The target is a bacterial toxin of the BrnT family, possibly a single domain of it, and the binder is a 121-residue nanobody.

Target sequence: MFEFDPNKSASNLEKHGIDFITAQQLWQDDYRLAVPAKTQGEERFALIAKLNQKVWTAVYTERGGNIRIISVRRAREKEEQLYEHYGI

Starting nanobody: QVQLVESGGGLVQAGDSLRLSCAASGLTFDNYNLGWFRQAPGREREFVASISWSGRTRYGTDSVKGRFAISRDNAKNTMYLQMNSLKPEDTAVYYCAAVDKSGVGPTELYWGQGTQVTVSS

Predicted structure:
């Protein structure tokens, strides 16, 4: 189950070209790669996954089996390399 | 306790075929994506092939694609790599890997100990 701030979803669409409803499809990528994200507090993760021929990085938290989407952007070169090399 | 054990490696000549196997204990492959990686001396471990829990395959390079074929047999809890038309460049330790895709948490890969494949000219 997914959670998110609707205002952040709307601003993410304007800034990065993807809203958090669409970004939920990243979790359907069989080759998705989830890694710890650097944080100062609540544990966060980065999902590196492909959608519509593009590789994206979604920052999220996990609480009780729920995914809270925090931000989504195009994957950086190193993240895309991780996906292609270790995304199995 | 999870263990992945590779077998089927050995010394062969260029042009030969080998079939590698990876058998698991302590986990059941049903919900796992599986893959083969290889590492030659002095080089980084590189992706060779993967097969998802749903049977979708991916190959690392064009040189591997068309010569190697990955498959899985969930009933035997075993994954295979059929390697045809072997070249000296394929010489490496081959590792199997498994990752659980059923969860939402960070990806954790389980690794085997590796099996040596040596291809002489």
């Amino acid at each position: 189950m997914f959670e998110f701030d609707p205002n952040k979803s709307a601003s993410n669409l304007e800034k990065h070209g993807i809203d958090f409803i669409t970004a939920q499809q990243l979790w359907q990528d069989d080759y998705r790669l989830a890694v710890p994200a650097k944080t100062q507090g609540e544990e966060r993760f980065a999902l590196i996954a492909k959608l519509n021929q593009k590789v994206w990085t979604a920052v999220y938290t996990e609480r009780g089996g729920n995914i809270r989407i925090i931000s989504v952007r195009r994957a950086r070169e190193k993240e895309e390399q991780l996906y292609e090399h270790y995304g199995i | 306790q999870v263990q992945l054990v590779e077998s089927g490696g050995g010394l062969v000549q260029a042009g030969d075929s080998l079939r590698l196997s990876c058998a698991a204990s302590g986990l059941t492959f049903d919900n796992y994506n599986l893959g083969w990686f290889r590492q030659a001396p002095g080089r980084e471990r590189e992706f060779v092939a993967s097969i998802s829990w749903s049977g979708r395959t991916r190959y690392g390079t064009d040189s591997v694609k068309g010569r190697f074929a990955i498959s899985r047999d969930n009933a035997k809890n075993t994954m295979y790599l059929q390697m045809n038309s072997l070249k000296p460049e394929d010489t490496a330790v081959y590792y199997c890997a498994a990752v659980d895709k059923s969860g939402v948490g960070p990806t954790e890969l389980y690794w085997g100990q590796g099996t040596q494949v040596t291809v002489s000219s």

The site runs from the target's D30 and Y31, along the strand holding L33 and A34, to a patch around F45, Y60 and I67, and includes the tail ending at I88. Numbering is sequential along each chain, not by an antibody scheme. All structures and binding outcomes here come from computation, and none has been measured. Each mutant changes the incumbent, the best nanobody so far, and is compared with it.

Predicted affinity after S52D+S54Y stands below the incumbent's. In CDR2, S52 rests against target D30 and S54 hydrogen bonds to it. The mutant cannot be placed reliably, so its contacts are unknown. Charge repulsion from aspartate and crowding from tyrosine are both plausible.

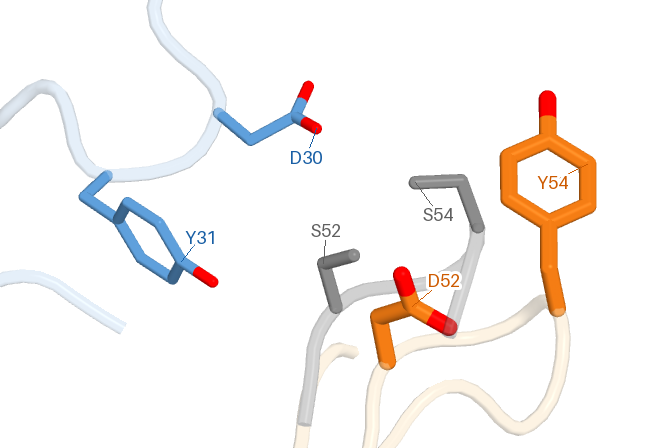
S52D+S54Y beside target D30 and Y31, with old side chains gray, new ones orange and target residues blue. Dashes in these pictures mark polar contacts in a single prediction; a bond that most other predictions lack is treated as absent in the text.

For the binder carrying R58M+V99F, modelled association is strongly disfavored. CDR2's R58 lies against target Y31 and hydrogen bonds to the target's G87 backbone, while CDR3's V99 meets target I88. No dependable complex emerges. Methionine cannot donate arginine's bond and phenylalanine may be too large, but their effects are not separated.

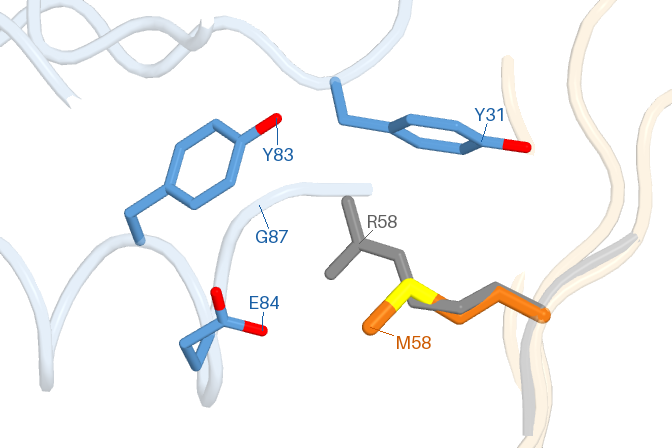
R58M laid onto the earlier design's pose, with target Y31, Y83, E84 and G87.

With N33L+T57Y, predicted binding worsens sharply. N33 in CDR1 hydrogen bonds to the backbone of target D30 and I88, whereas CDR2's T57 only grazes target Y31. The mutant's position is uncertain. Leucine lacks asparagine's polar amide, a possible cause, though the tyrosine may contribute.

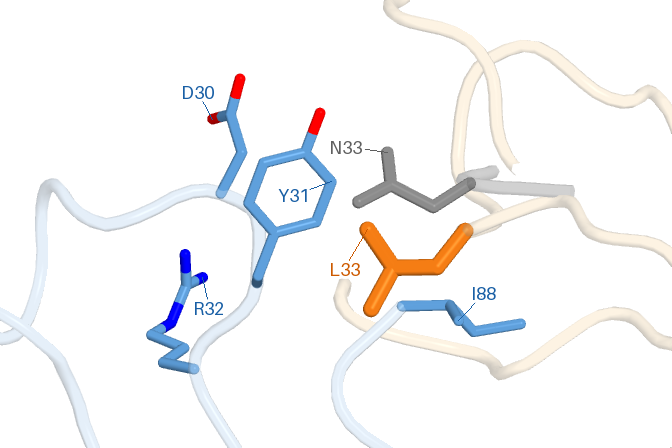
N33L laid onto the earlier design's pose, with target D30, Y31, R32 and I88.

Y32L+W53L+V104I: a much better binder by prediction. CDR1 position 32 makes no lasting target contact before or after. In CDR2, L53 settles against target D30, which tryptophan only brushed. In CDR3, I104 keeps valine's backbone bond to target Y60 and its contact with target E62 and I67. Leucine may fit more easily and isoleucine fill more space, but no change is isolated. All three enter the incumbent.

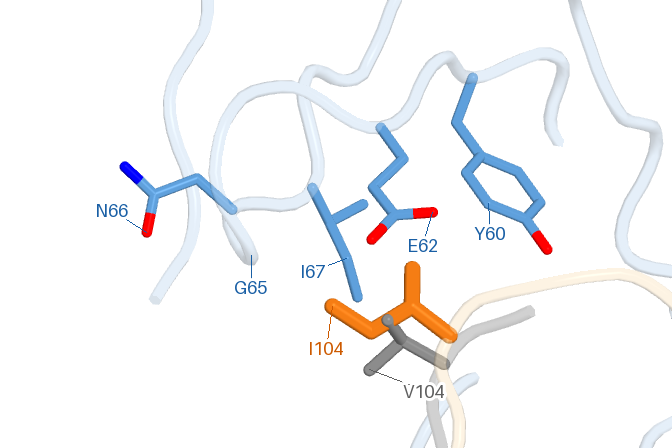
V104I with target Y60, E62, G65, N66 and I67.

L34Y probably makes no difference to computed binding. Either side chain at this CDR1 position hardly reaches target I88. Elsewhere, binder R56 and R58 gain salt bridges to target D30 and E84, while binder S52 and L53 lose contact with target Y31 and D30, respectively. These shifts may cancel, and the incumbent stays.

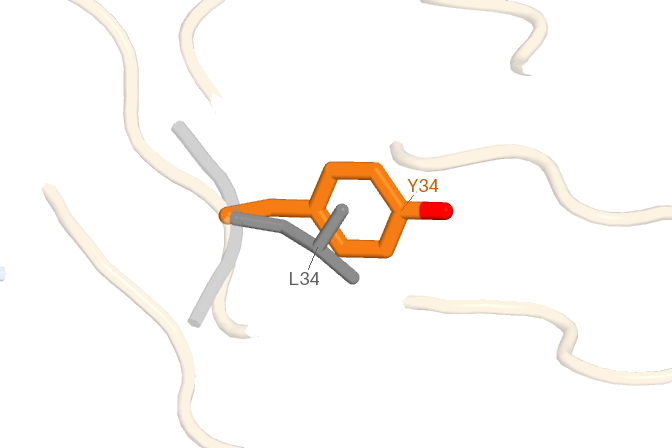
L34Y, with no target residue close enough to draw.

S54N likely makes the modelled binder looser than the incumbent. Asparagine hydrogen bonds to target D30 just as serine does, so the contacts do not explain the loss.

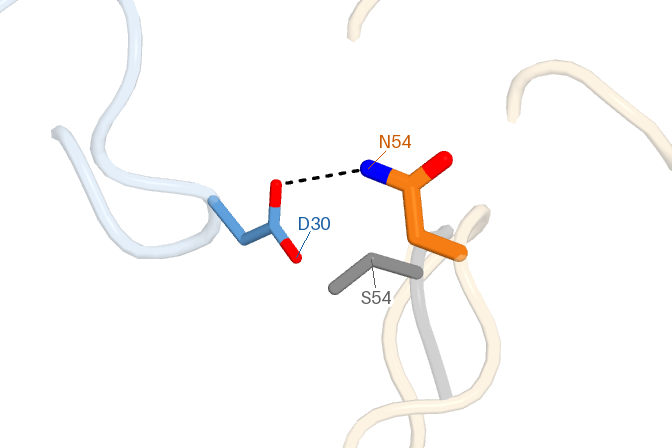
S54N beside target D30.

Predicted affinity after S52N falls below the incumbent's. S52 hydrogen bonds to target D30 and nestles against both it and target Y31. Asparagine keeps only the bond, and binder L53, S54 and R56 lose their contacts with those residues. The longer side chain seems to push CDR2 away.

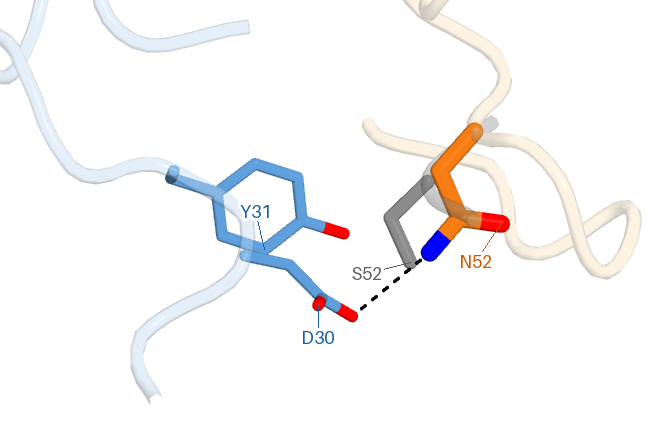
S52N beside target D30 and Y31.

For L34Q+R58G+I104Y, computed association is heavily disfavored. Binder position 34 stays marginal. Glycine gives up R58's hold on target Y31 and G87, and Y104 keeps the backbone bond and target I67 contact but loses target E62. Either loss could matter, and this is another setback involving R58.

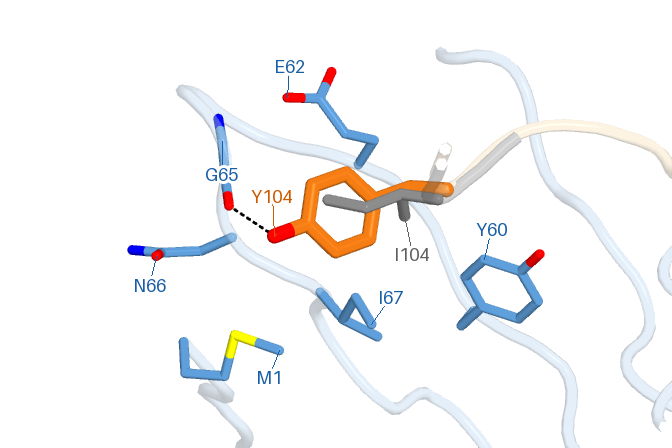
I104Y with target M1, Y60, E62, G65, N66 and I67.

With L109T, predicted binding improves greatly. This CDR3 position trades leucine's nonpolar contact with target I88 for a hydrogen bond to target Y86, and CDR2's S50 gains one to target Y31. A small hydroxyl-bearing side chain apparently suits the target's tail better. L109T joins the incumbent.

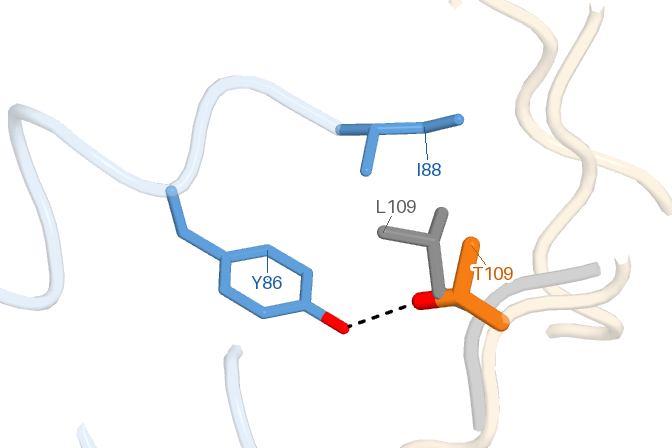
L109T beside target Y86 and I88.

N33Y: a worse binder in the model. Tyrosine leans on target D30 and I88 but drops asparagine's bond to the former's backbone. Binder S50 also loses its bonds to target Y31 and G87. The ring probably disturbs a compact polar network.

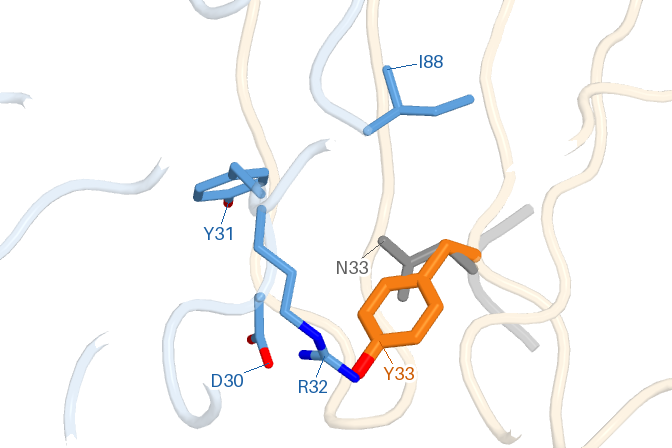
N33Y with target D30, Y31, R32 and I88.

R58V+A98Y+T107E probably impairs computed binding severely. R58 rests on target Y31, and CDR3's A98 scarcely reaches target I88. T107, also in CDR3, contacts target L33 and Y86 and bonds to the target's A34 backbone through both main chain and side chain. No trustworthy arrangement results, leaving the cause open, although glutamate cannot replace threonine as a hydrogen-bond donor.

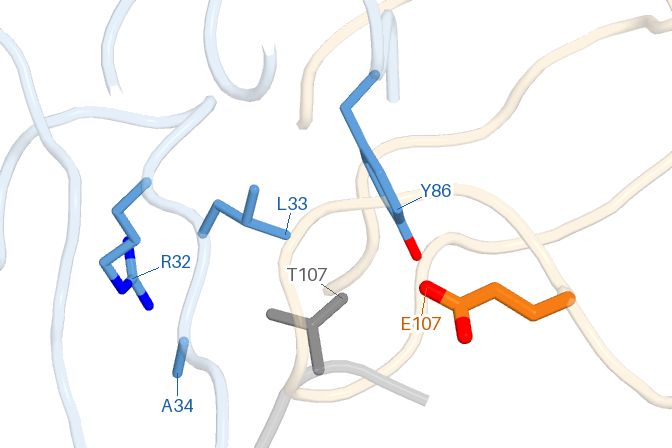
T107E laid onto the earlier design's pose, with target R32, L33, A34 and Y86.

S54N+I104P likely leaves the modelled binder looser. N54 still bonds to target D30 and now presses against it. P104 keeps the backbone bond to target Y60 but loses isoleucine's nonpolar contact with that residue and target G65. Since S54N already fares worse alone, proline's share is unclear.

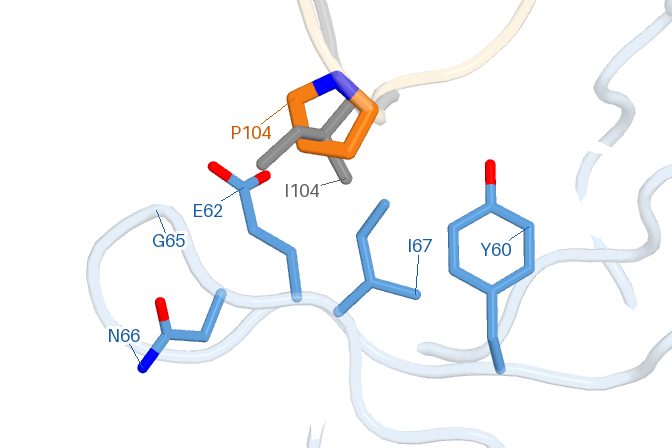
I104P with target Y60, E62, G65, N66 and I67.

Predicted affinity after K101W stands far below the incumbent's. K101 in CDR3 donates hydrogen bonds to the backbone of target D30 and R32. Tryptophan lies against both and retains the main-chain bond to target R32, but the side-chain bonds vanish. Lysine's flexible, charged tip seems better suited to backbone carbonyls than a bulky ring.

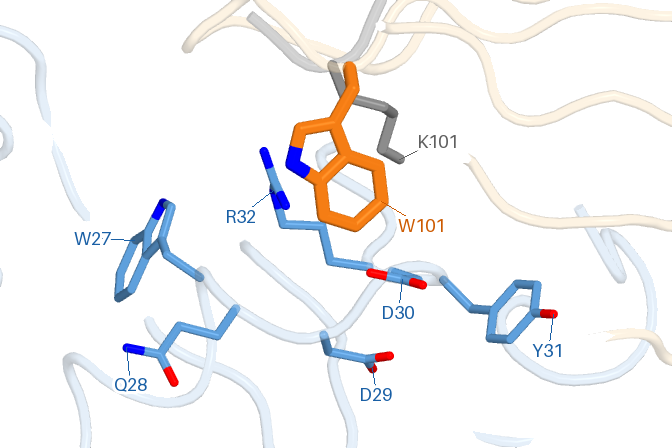
K101W with target W27, Q28, D29, D30, Y31 and R32.

For the binder carrying N33R+R56S, modelled association is disfavored. R33 reaches target D30, Y31 and I88 and bonds to the last one's backbone, but asparagine's bond to target D30 disappears. In CDR2, S56 loses arginine's backbone bond to target Y31. Binder S50 sheds the same bonds as with N33Y, suggesting crowding at 33, although R56S may also cost something.

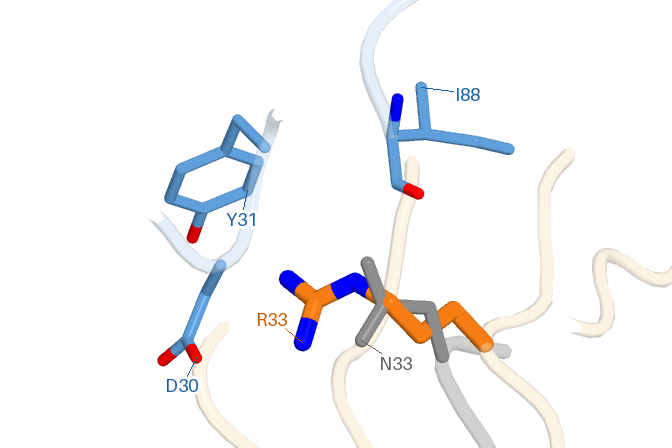
N33R with target D30, Y31 and I88.

With S52G, predicted binding worsens greatly. Glycine makes a backbone bond to target Y31 but loses serine's bond to target D30 and its snug fit against both. New bonds from binder S54 and R58 do not compensate. Together with S52N, this suggests that the position needs both serine's hydroxyl and its small size.

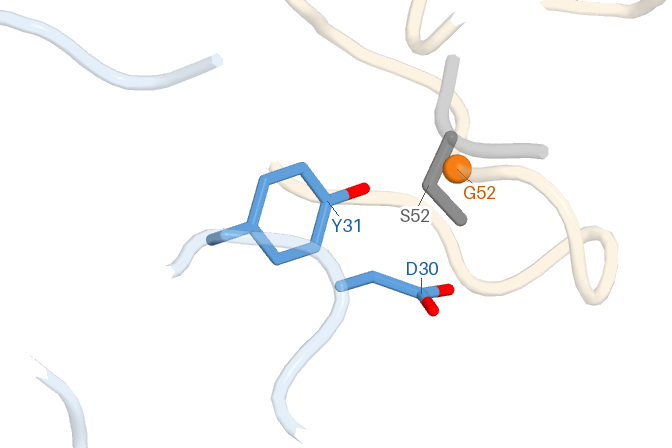
S52G beside target D30 and Y31.

L34I+V99A: a better binder by prediction. Binder position 34 remains peripheral, while A99 contacts target Y86 as well as valine's partner, target I88. Binder K101 exchanges its bond to the target's D30 backbone for one to the target's I88 backbone. Alanine may let the tail sit closer, though neither change is tested alone. Both pass into the incumbent.

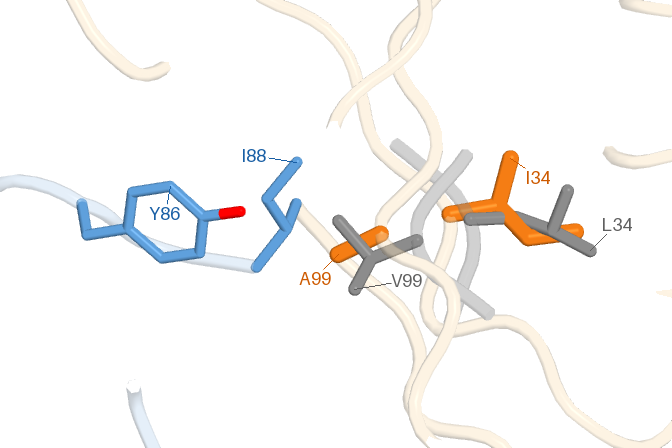
V99A+L34I with target Y86 and I88.

T107A probably impairs computed binding. Threonine's main-chain and side-chain bonds to target A34 both disappear, and alanine finds no stable partner, although binder S50 and R58 gain bonds elsewhere. The hydroxyl seems to help hold CDR3 against the target strand.

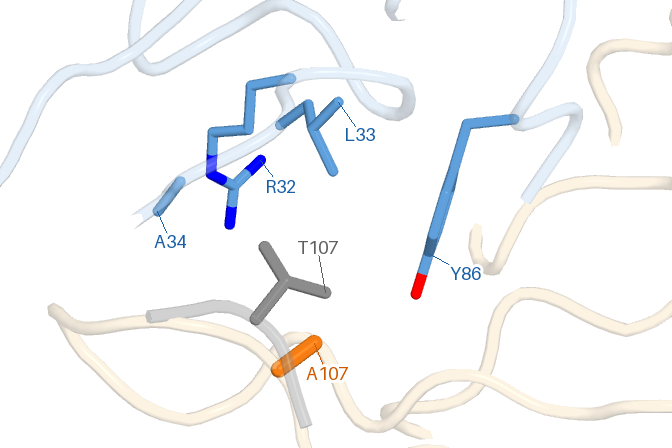
T107A with target R32, L33, A34 and Y86.

S50V+K101A likely makes the modelled binder much looser. Valine replaces serine's bonds to target Y31 and G87 with nonpolar contacts along target H85, Y86 and I88. Alanine abandons lysine's bonds to target R32 and I88, and the nanobody shifts on the target. Both changes remove polar anchors, so either could be responsible.

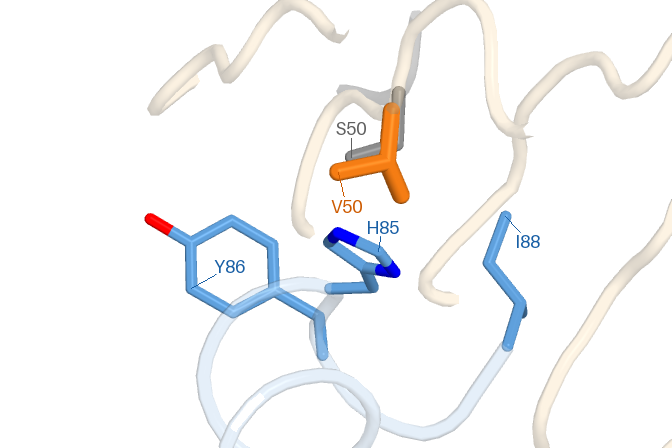
S50V, with the old binder laid onto the new pose, beside target H85, Y86 and I88.

Predicted affinity after K101L+I104P+P106A stands far below the incumbent's. L101 keeps the main-chain bond to target R32 but loses lysine's side-chain bonds. P104 loses target G65, and A106 in CDR3 keeps proline's contact with target P36 and F45 but not V35. The missing amine fits the other results at 101, though the thinner nonpolar contact may add to the loss.

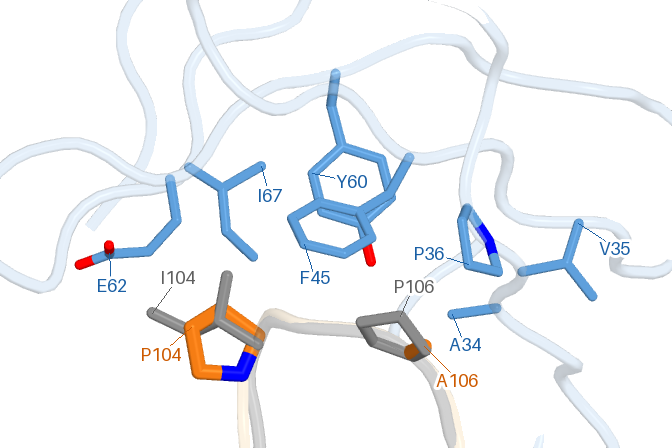
I104P+P106A with target A34, V35, P36, F45, Y60, E62 and I67.

The best design overall carries Y32L+L34I+W53L+A99 from V99A, together with V104I+L109T. It is predicted to bind far better than the starting nanobody, and its interface is modelled with confidence.

Final nanobody: QVQLVESGGGLVQAGDSLRLSCAASGLTFDNLNIGWFRQAPGREREFVASISLSGRTRYGTDSVKGRFAISRDNAKNTMYLQMNSLKPEDTAVYYCAAADKSGIGPTETYWGQGTQVTVSS

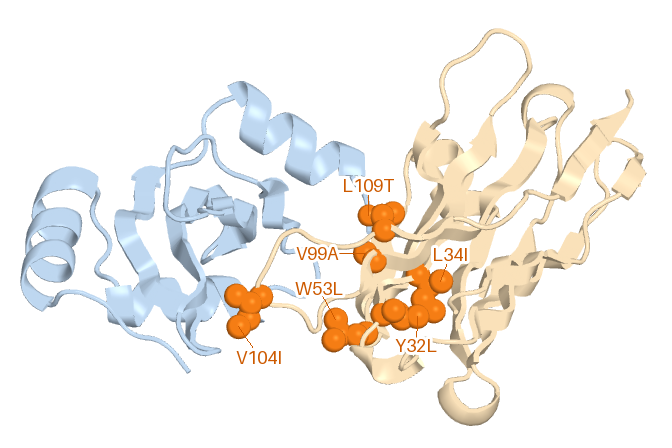
The whole final complex, with the target pale blue, the binder pale orange and side chains that differ from the start as orange spheres.

Around target D30 and Y31, the predictions favor compact polar side chains: serines at binder 50, 52 and 54, and asparagine at 33. Along the target strand, they favor K101 and T107, which bond to exposed backbone. The target's tail appears to prefer small partners, with T109 bonding to target Y86 and, less certainly, A99 beside it. Binder I104 and P106 supply nonpolar cover for the patch around target I67 and F45, and R58 lies across target Y31 and Y83, though these three are only changed in combination.

The predictions argue against bulk at binder 33, against enlarging S54, against either enlarging or removing the side chain at 52, and against losing the hydrogen-bond donors at 101 and 107. Extra nonpolar contact is generally expected to be a poor trade for those bonds.